Substitutions in an antibody Fv designed against a plasmid stabilization system protein

The target is a plasmid stabilization system protein from Flavobacteriaceae: MRYKIELSQEAQIELDVNLCFFRAQDLELSKEFLEGFKRCLTFLATNPELFQKRYKEIRIVHFEEFKYSIHYVIHDKSVKILRILHQKQWY

The starting Fv, with its heavy (H:) and light (L:) chains each numbered sequentially: VH: QVQLQQWGAGLLKPSETLSLTCAVYGGSFSGFLWSWIRQPPGKGLEWIGEISASGSTNYNPSLKSRVTMSVDTSKNQFSLKVSSVTAADTAVYFCARKFIITRYMTVWGKGTTVTVSS VL: QSVLTQPPSASGTPGQRVSISCSGSSSNIGSNIVWWYQQLPGTAPKLLIFVLFAAPSGVPDRFSGSKSGTSASLAISGLRSEDEADYYCAAWDDSDDAVVFGTGTKVTVL

Predicted complex (target, then binder):
Amino acid sequence: MRYKIELSQEAQIELDVNLCFFRAQDLELSKEFLEGFKRCLTFLATNPELFQKRYKEIRIVHFEEFKYSIHYVIHDKSVKILRILHQKQWY
Amino acid sequence: QVQLQQWGAGLLKPSETLSLTCAVYGGSFSGFLWSWIRQPPGKGLEWIGEISASGSTNYNPSLKSRVTMSVDTSKNQFSLKVSSVTAADTAVYFCARKFIITRYMTVWGKGTTVTVSS
Amino acid sequence: QSVLTQPPSASGTPGQRVSISCSGSSSNIGSNIVWWYQQLPGTAPKLLIFVLFAAPSGVPDRFSGSKSGTSASLAISGLRSEDEADYYCAAWDDSDDAVVFGTGTKVTVL
């Protein structure tokens, strides 16, 4: 079963800001971050319930190659991505 | 909430210069690209180009020779000029906020109709 | 110059599924993210789909996007009268360093 993925306005801005941050260091890092995000989207579209709720209804999936996390909720057949945050911002 | 207001002259004669301005309210002017898009009557969308808050530009190759964009950061405004207009430049012109890396455009102005008479 | 090709029209009755194709090249759809815009009569375009199959918040979940090779598709399930609009695909073109739009598809709800 494939879930519909949507992004909040905050997550949209955070995606672009992080891509810009990595591009300033190395163009290849920015490309890798975007591919990591796409892998997270593909995972969330099929297995969003695999990760347990962390607070309220919010779940977290981690990027494989970066210390960043996607904070999301599940509503029916939809996954709403709320934030894309550096893992240390969480602590 | 970010909003764009646009204005400029709506009726031009051939060979004149089209000039439009777009103002950004309720959000940051830096950190994005600012874009112009046009749509001739009954036809599709055409991307004209983009400008950054620092004044760096990128224009559609099909229009590059006639297009100039500028910014006024003190007023959070960006402007479009298209020189030597003809009837082919008759269109609705939109301004929009564009993301730098993902490059899609959100937040659009309402459009300004520009007519080039014969 | 590069252009993305769409069928000029598509139609369906309320509740049906309508699909809109978008055909490009290796320099645009083949290498870059495909976006979909809805334009209601007399209004500015509104973004529907922007990364893979993801959408901005507030876009109805009956809109879905897909991409394969140099082609993309937008699907509207559960067609409603308010979906009557023009639809444009778009992508960055690496050769032109420009955004290219599709030719546009008018969706009519019968």

All structures and binding effects described here are computed predictions, and none has been measured.

The first candidate changes F to Y at position H:99. It should bind the target far less avidly than the starting design, which remains our reference, meaning the best design so far. H:F99, in CDR-H3, rests against Q12, I13 and D16 on a target helix (target residues carry no prefix). Tyrosine adds only a hydroxyl, which may be hard to accommodate here, but the variant cannot be placed reliably on the target, so the cause is uncertain.

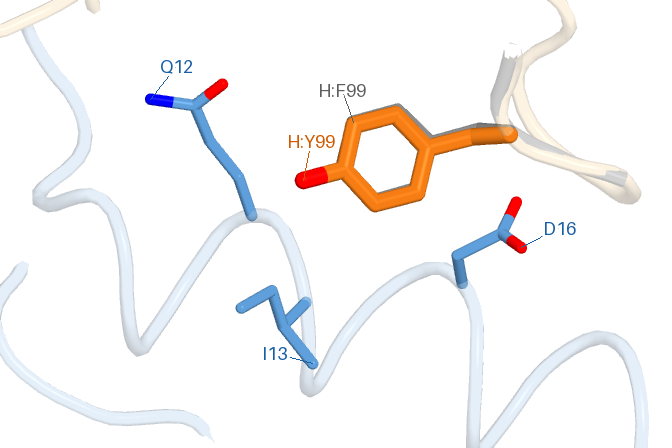
F to Y at position H:99, overlaid on the reference pose, with the old side chain gray, the new one orange and target Q12, I13 and D16 blue. Dashes in these pictures mark polar contacts in a single prediction; some don't hold up in repeat predictions, and the text doesn't count them.

Substituting A to I at position L:54, in CDR-L2, appears to impair predicted binding severely. The alanine methyl sits against I5 on a target strand. A larger, branched side chain might crowd that strand, although no dependable model of the complex is available to show it. We keep alanine.

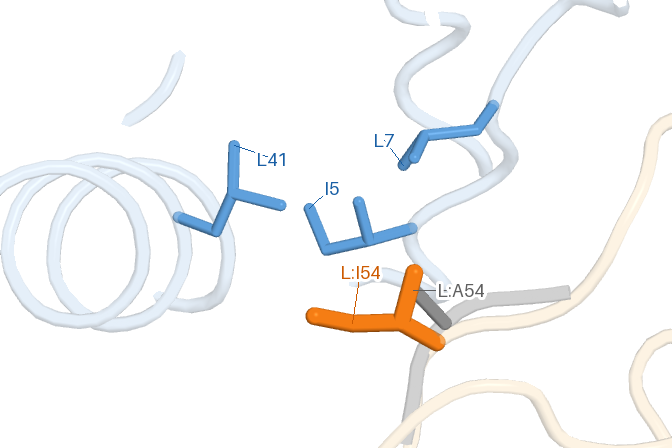
A to I at position L:54, with target I5, L7 and L41.

With L to D at position L:52, also in CDR-L2, the interface is predicted to bind far better. Leucine lies against K38 and L41 on a target helix, whereas aspartate forms a salt bridge with K38. The charge pair seems to outweigh several costs: H:independent light-chain contacts from L:V51 to L41 and from L:F53 to I5 and A45 disappear, and L:K67 now lies near the similarly charged K38. This candidate becomes the reference.

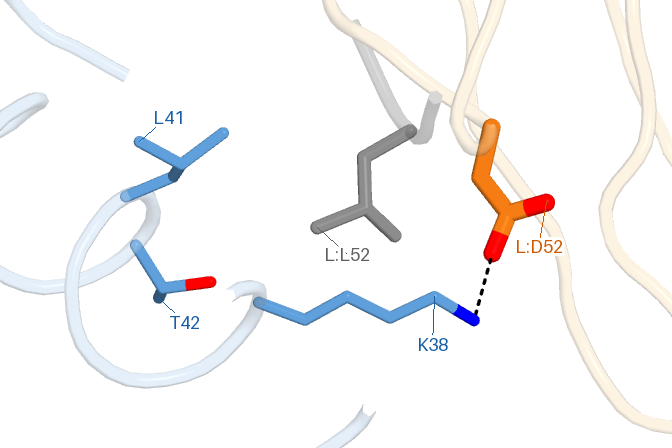
L to D at position L:52, with target K38, L41 and T42.

The binder with F to M at position H:99 should bind less avidly than the new reference. Methionine still reaches I13 and D16 but gives up Q12. Its flexible chain probably covers this helix face less fully than a flat ring does, and phenylalanine stays.

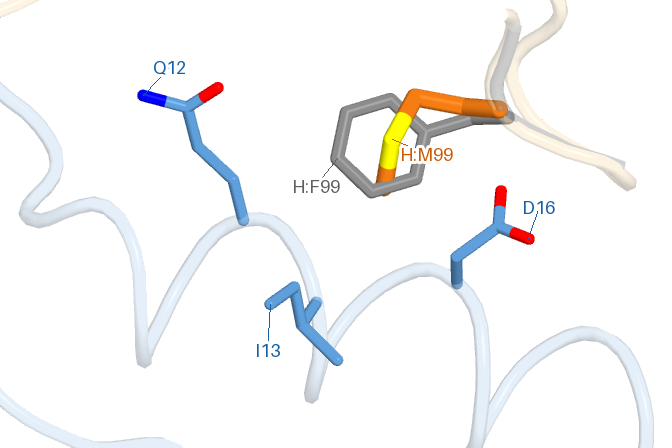
F to M at position H:99, with target Q12, I13 and D16.

Changing F to H at position H:99 appears to weaken modelled binding greatly. Histidine is aromatic, but smaller and more polar than the phenylalanine that covers Q12, I13 and D16. As with tyrosine, no trustworthy bound arrangement emerges, so we can only suspect that ring polarity is unwelcome. The reference stands.

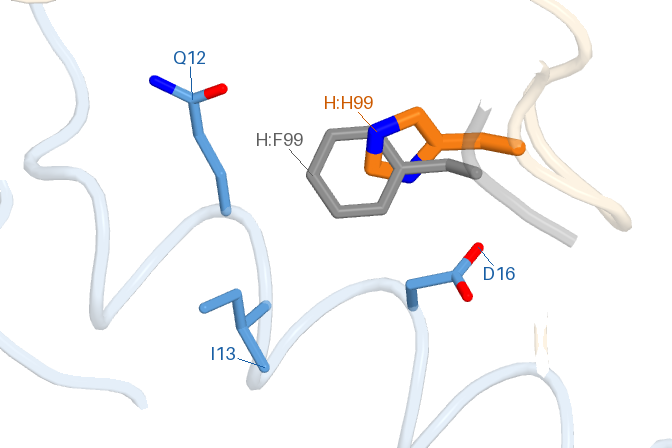
F to H at position H:99, beside target Q12, I13 and D16.

For the candidate with F to L at position H:99, the interface is expected to bind far worse. Leucine touches D16 but loses both Q12 and I13, and a regained contact between L:F53 and I5 does not compensate. Since leucine is also hydrophobic, shape and reach seem to matter here. We set it aside.

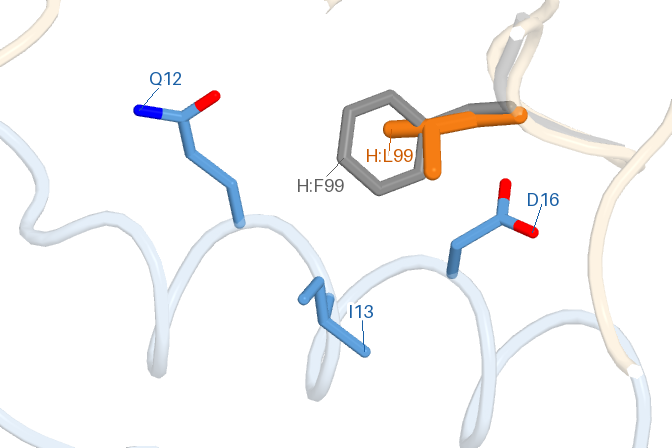
F to L at position H:99, beside target Q12, I13 and D16.

A binder carrying T to S at position H:102, in CDR-H3, should bind much less avidly than the reference. Serine preserves both the backbone and side-chain hydrogen bonds to D16, but lacks threonine's methyl group and no longer touches the target's L15. That small nonpolar contact is the likely difference, and threonine is retained.

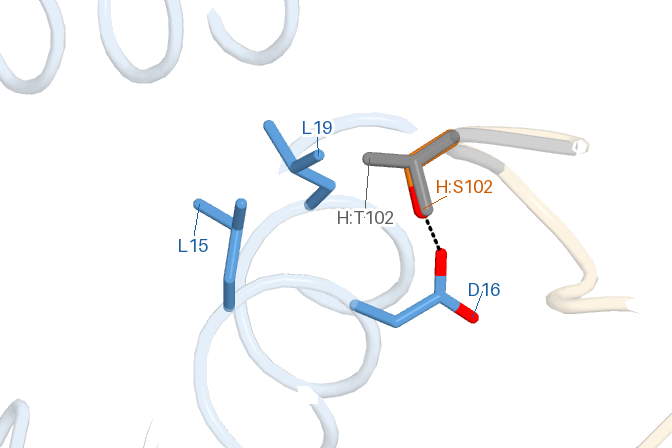
T to S at position H:102, with target L15, D16 and L19.

The substitution V to L at position L:51, in CDR-L2, appears to improve predicted binding. Valine leans on K38, while the longer leucine reaches the target's L15, a more natural partner for a hydrocarbon side chain. H:T102 gives up its own contact with L15, but H:I100 meets C20 and L:F53 meets I5. The gain may therefore reflect better nonpolar packing across the interface. We carry leucine forward.

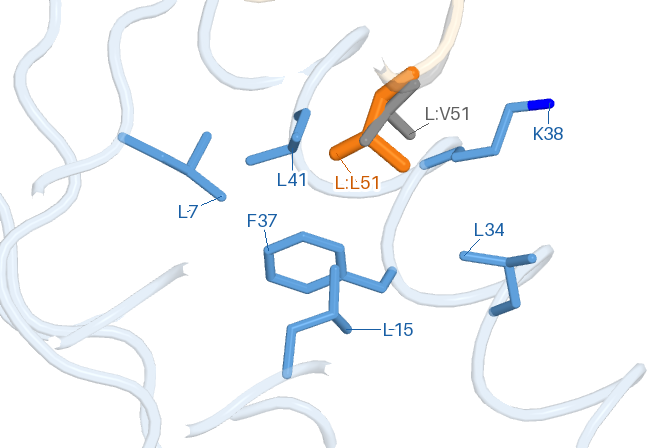
V to L at position L:51, with target L7, L15, L34, F37, K38 and L41.

With I to D at position L:33, in CDR-L1, the modelled interface binds better. Isoleucine only grazes the target's L34 and K38, whereas aspartate joins L:D52 in pairing with K38. A salt bridge plausibly offers more than an underused hydrophobic group. Meanwhile, contact with L15 passes from L:L51 back to H:T102, and L:A54 leaves I5. This candidate is the new reference.

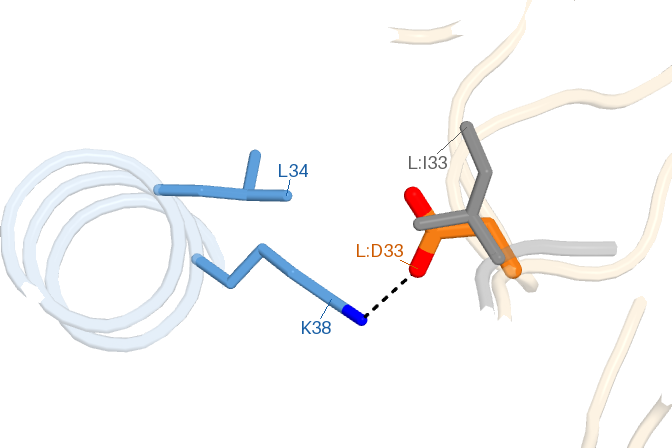
I to D at position L:33, with target L34 and K38.

The binder with F to Y at position L:53, in CDR-L2, should bind about as avidly as the reference. Phenylalanine nestles among the target's M1, I5 and L41. Tyrosine keeps only I5, and the bridge from L:D52 to K38 also disappears. These losses do not explain the level outcome. With nothing gained, phenylalanine stays.

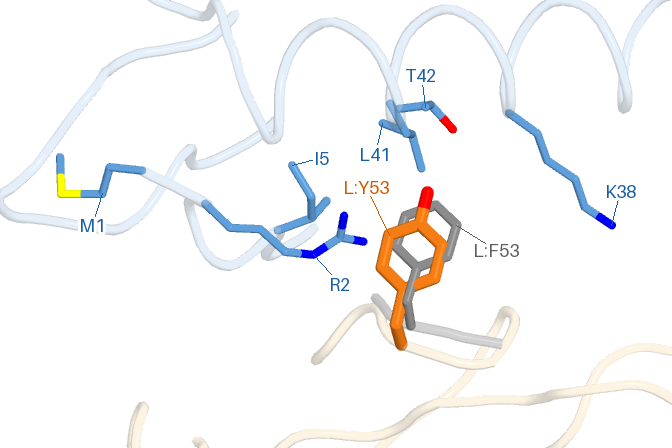
F to Y at position L:53, with target M1, R2, I5, K38, L41 and T42.

Made in the current reference, F to M at position H:99 appears to have essentially no effect on computed binding. Methionine again holds I13 and D16 without Q12, while L:L51 gains L15 and H:I100 loses C20. The same substitution is unfavorable before the changes at L:51 and L:33, so its cost seems to depend on the surrounding design. We keep H:F99.

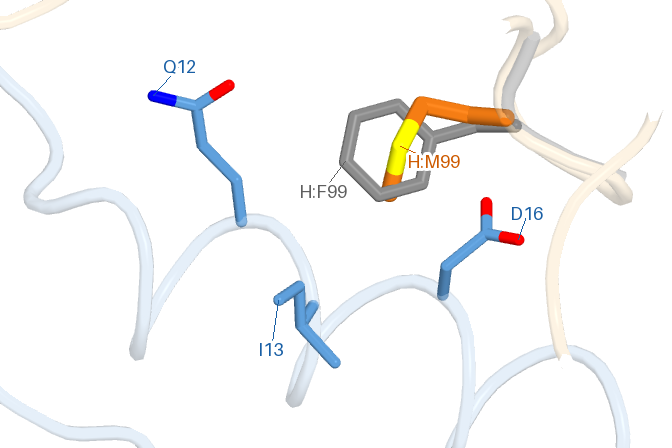
F to M at position H:99, shown with target Q12, I13 and D16.

For the variant with D to K at position L:33, the interface is predicted to bind worse. Lysine lies along the target's L34 and K38 and finds a salt bridge with E35, but it puts a positive charge beside K38 where a negative one had been. Exchanging attraction for repulsion probably costs more than the new contacts return. Aspartate remains.

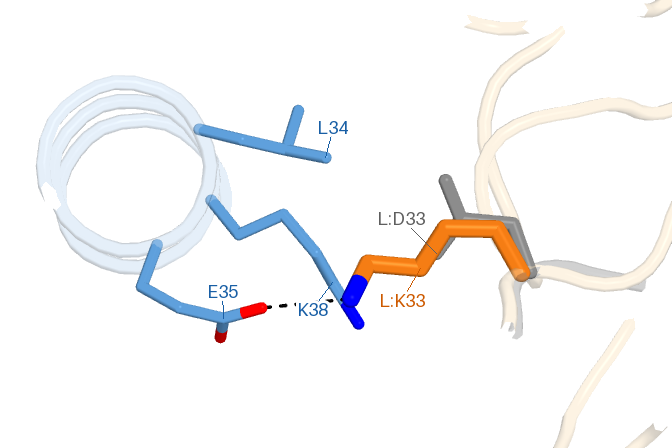
D to K at position L:33, with target L34, E35 and K38.

With F to L at position H:32, in CDR-H1, the binder should hold the target about as avidly as the reference does. Phenylalanine touches I13, while leucine makes no lasting target contact, and a backbone hydrogen bond from L:F63 to K4 is also lost. Neither interaction seems essential, and the reference is unchanged.

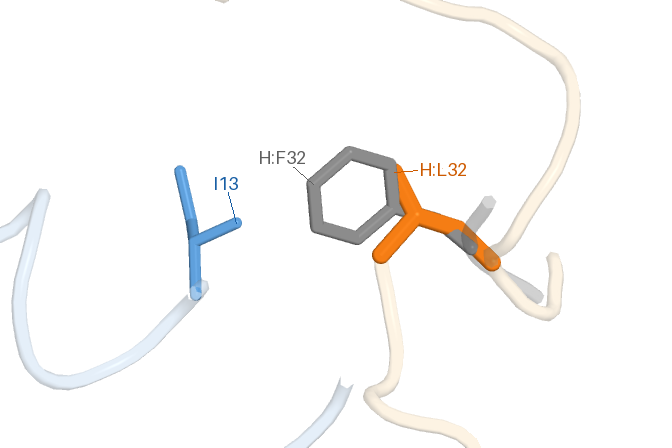
F to L at position H:32, with target I13.

Substituting I to A at position H:101, in CDR-H3, appears to leave predicted binding much the same. Isoleucine spreads over the target's D16, L19, C20 and R23. Alanine packs only against L19 but preserves the backbone hydrogen bond to D16. Elsewhere, L:L51 gains L15, L:F53 gains T42, and H:Y104 stops packing against Q12. The backbone may matter more than the side chain here, or the shifts may cancel. Isoleucine stays.

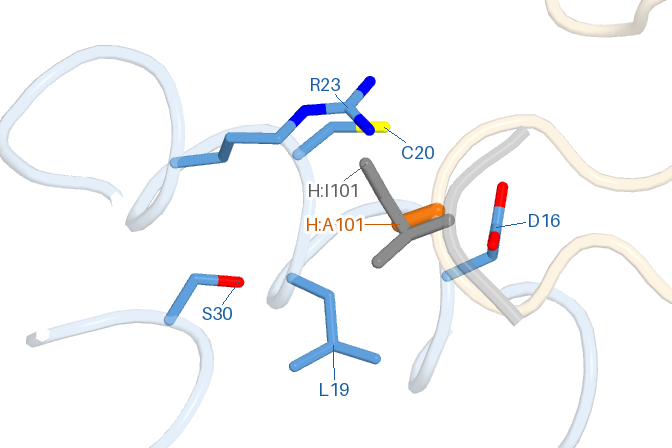
I to A at position H:101, with target D16, L19, C20, R23 and S30.

For A to S at position L:55, in CDR-L2, the modelled interface binds about the same. Either residue pairs its backbone with those of the target's I5 and L7, which probably explains why the extra hydroxyl matters little. L:D61 loses its packing against K4 without evident cost. We retain alanine.

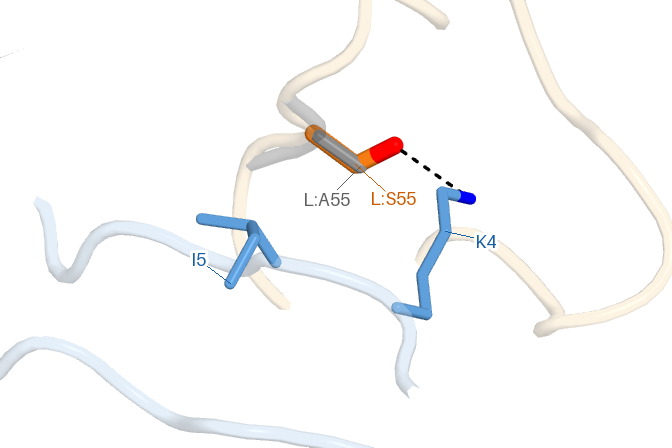
A to S at position L:55, with target K4 and I5.

The best design overall combines I to D at position L:33, V to L at position L:51 and L to D at position L:52. It is predicted to bind far better than the start, and its interface is modelled with confidence.

Its sequence is: VH: QVQLQQWGAGLLKPSETLSLTCAVYGGSFSGFLWSWIRQPPGKGLEWIGEISASGSTNYNPSLKSRVTMSVDTSKNQFSLKVSSVTAADTAVYFCARKFIITRYMTVWGKGTTVTVSS VL: QSVLTQPPSASGTPGQRVSISCSGSSSNIGSNDVWWYQQLPGTAPKLLIFLDFAAPSGVPDRFSGSKSGTSASLAISGLRSEDEADYYCAAWDDSDDAVVFGTGTKVTVL

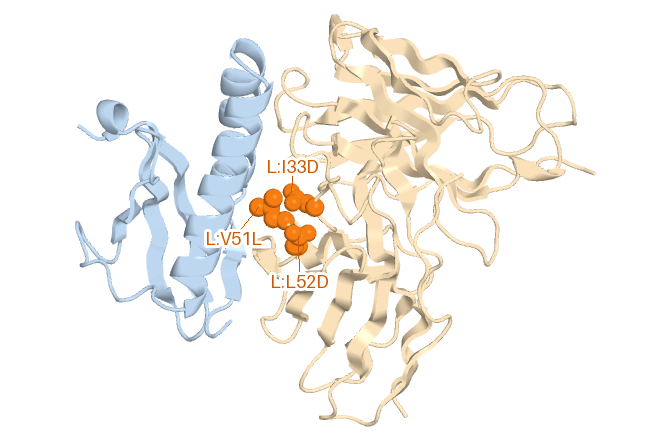
The final complex, with the target pale blue, the binder pale orange and the substituted side chains L:D33, L:L51 and L:D52 as orange spheres.

For this target, the predictions favor negative charge around K38, supplied by aspartates at L:33 and L:52. Nearby they favor nonpolar packing, with leucine at L:51, which lies against F37 in the final model, and an aromatic ring at L:53 against I5. The backbone at L:55 pairs with the target strand and accepts either alanine or serine.

Along the helix bearing D16, the predictions favor CDR-H3 backbone hydrogen bonds from H:100 through H:102, threonine at H:102 to supply both a hydroxyl and a methyl, and phenylalanine at H:99, where methionine matches it in only one background. Smaller side chains are tolerated at H:32 and H:101. The choices predicted to harm binding most clearly are tyrosine, histidine or leucine at H:99, serine at H:102, isoleucine in place of the small alanine at L:54, and lysine facing K38 at L:33.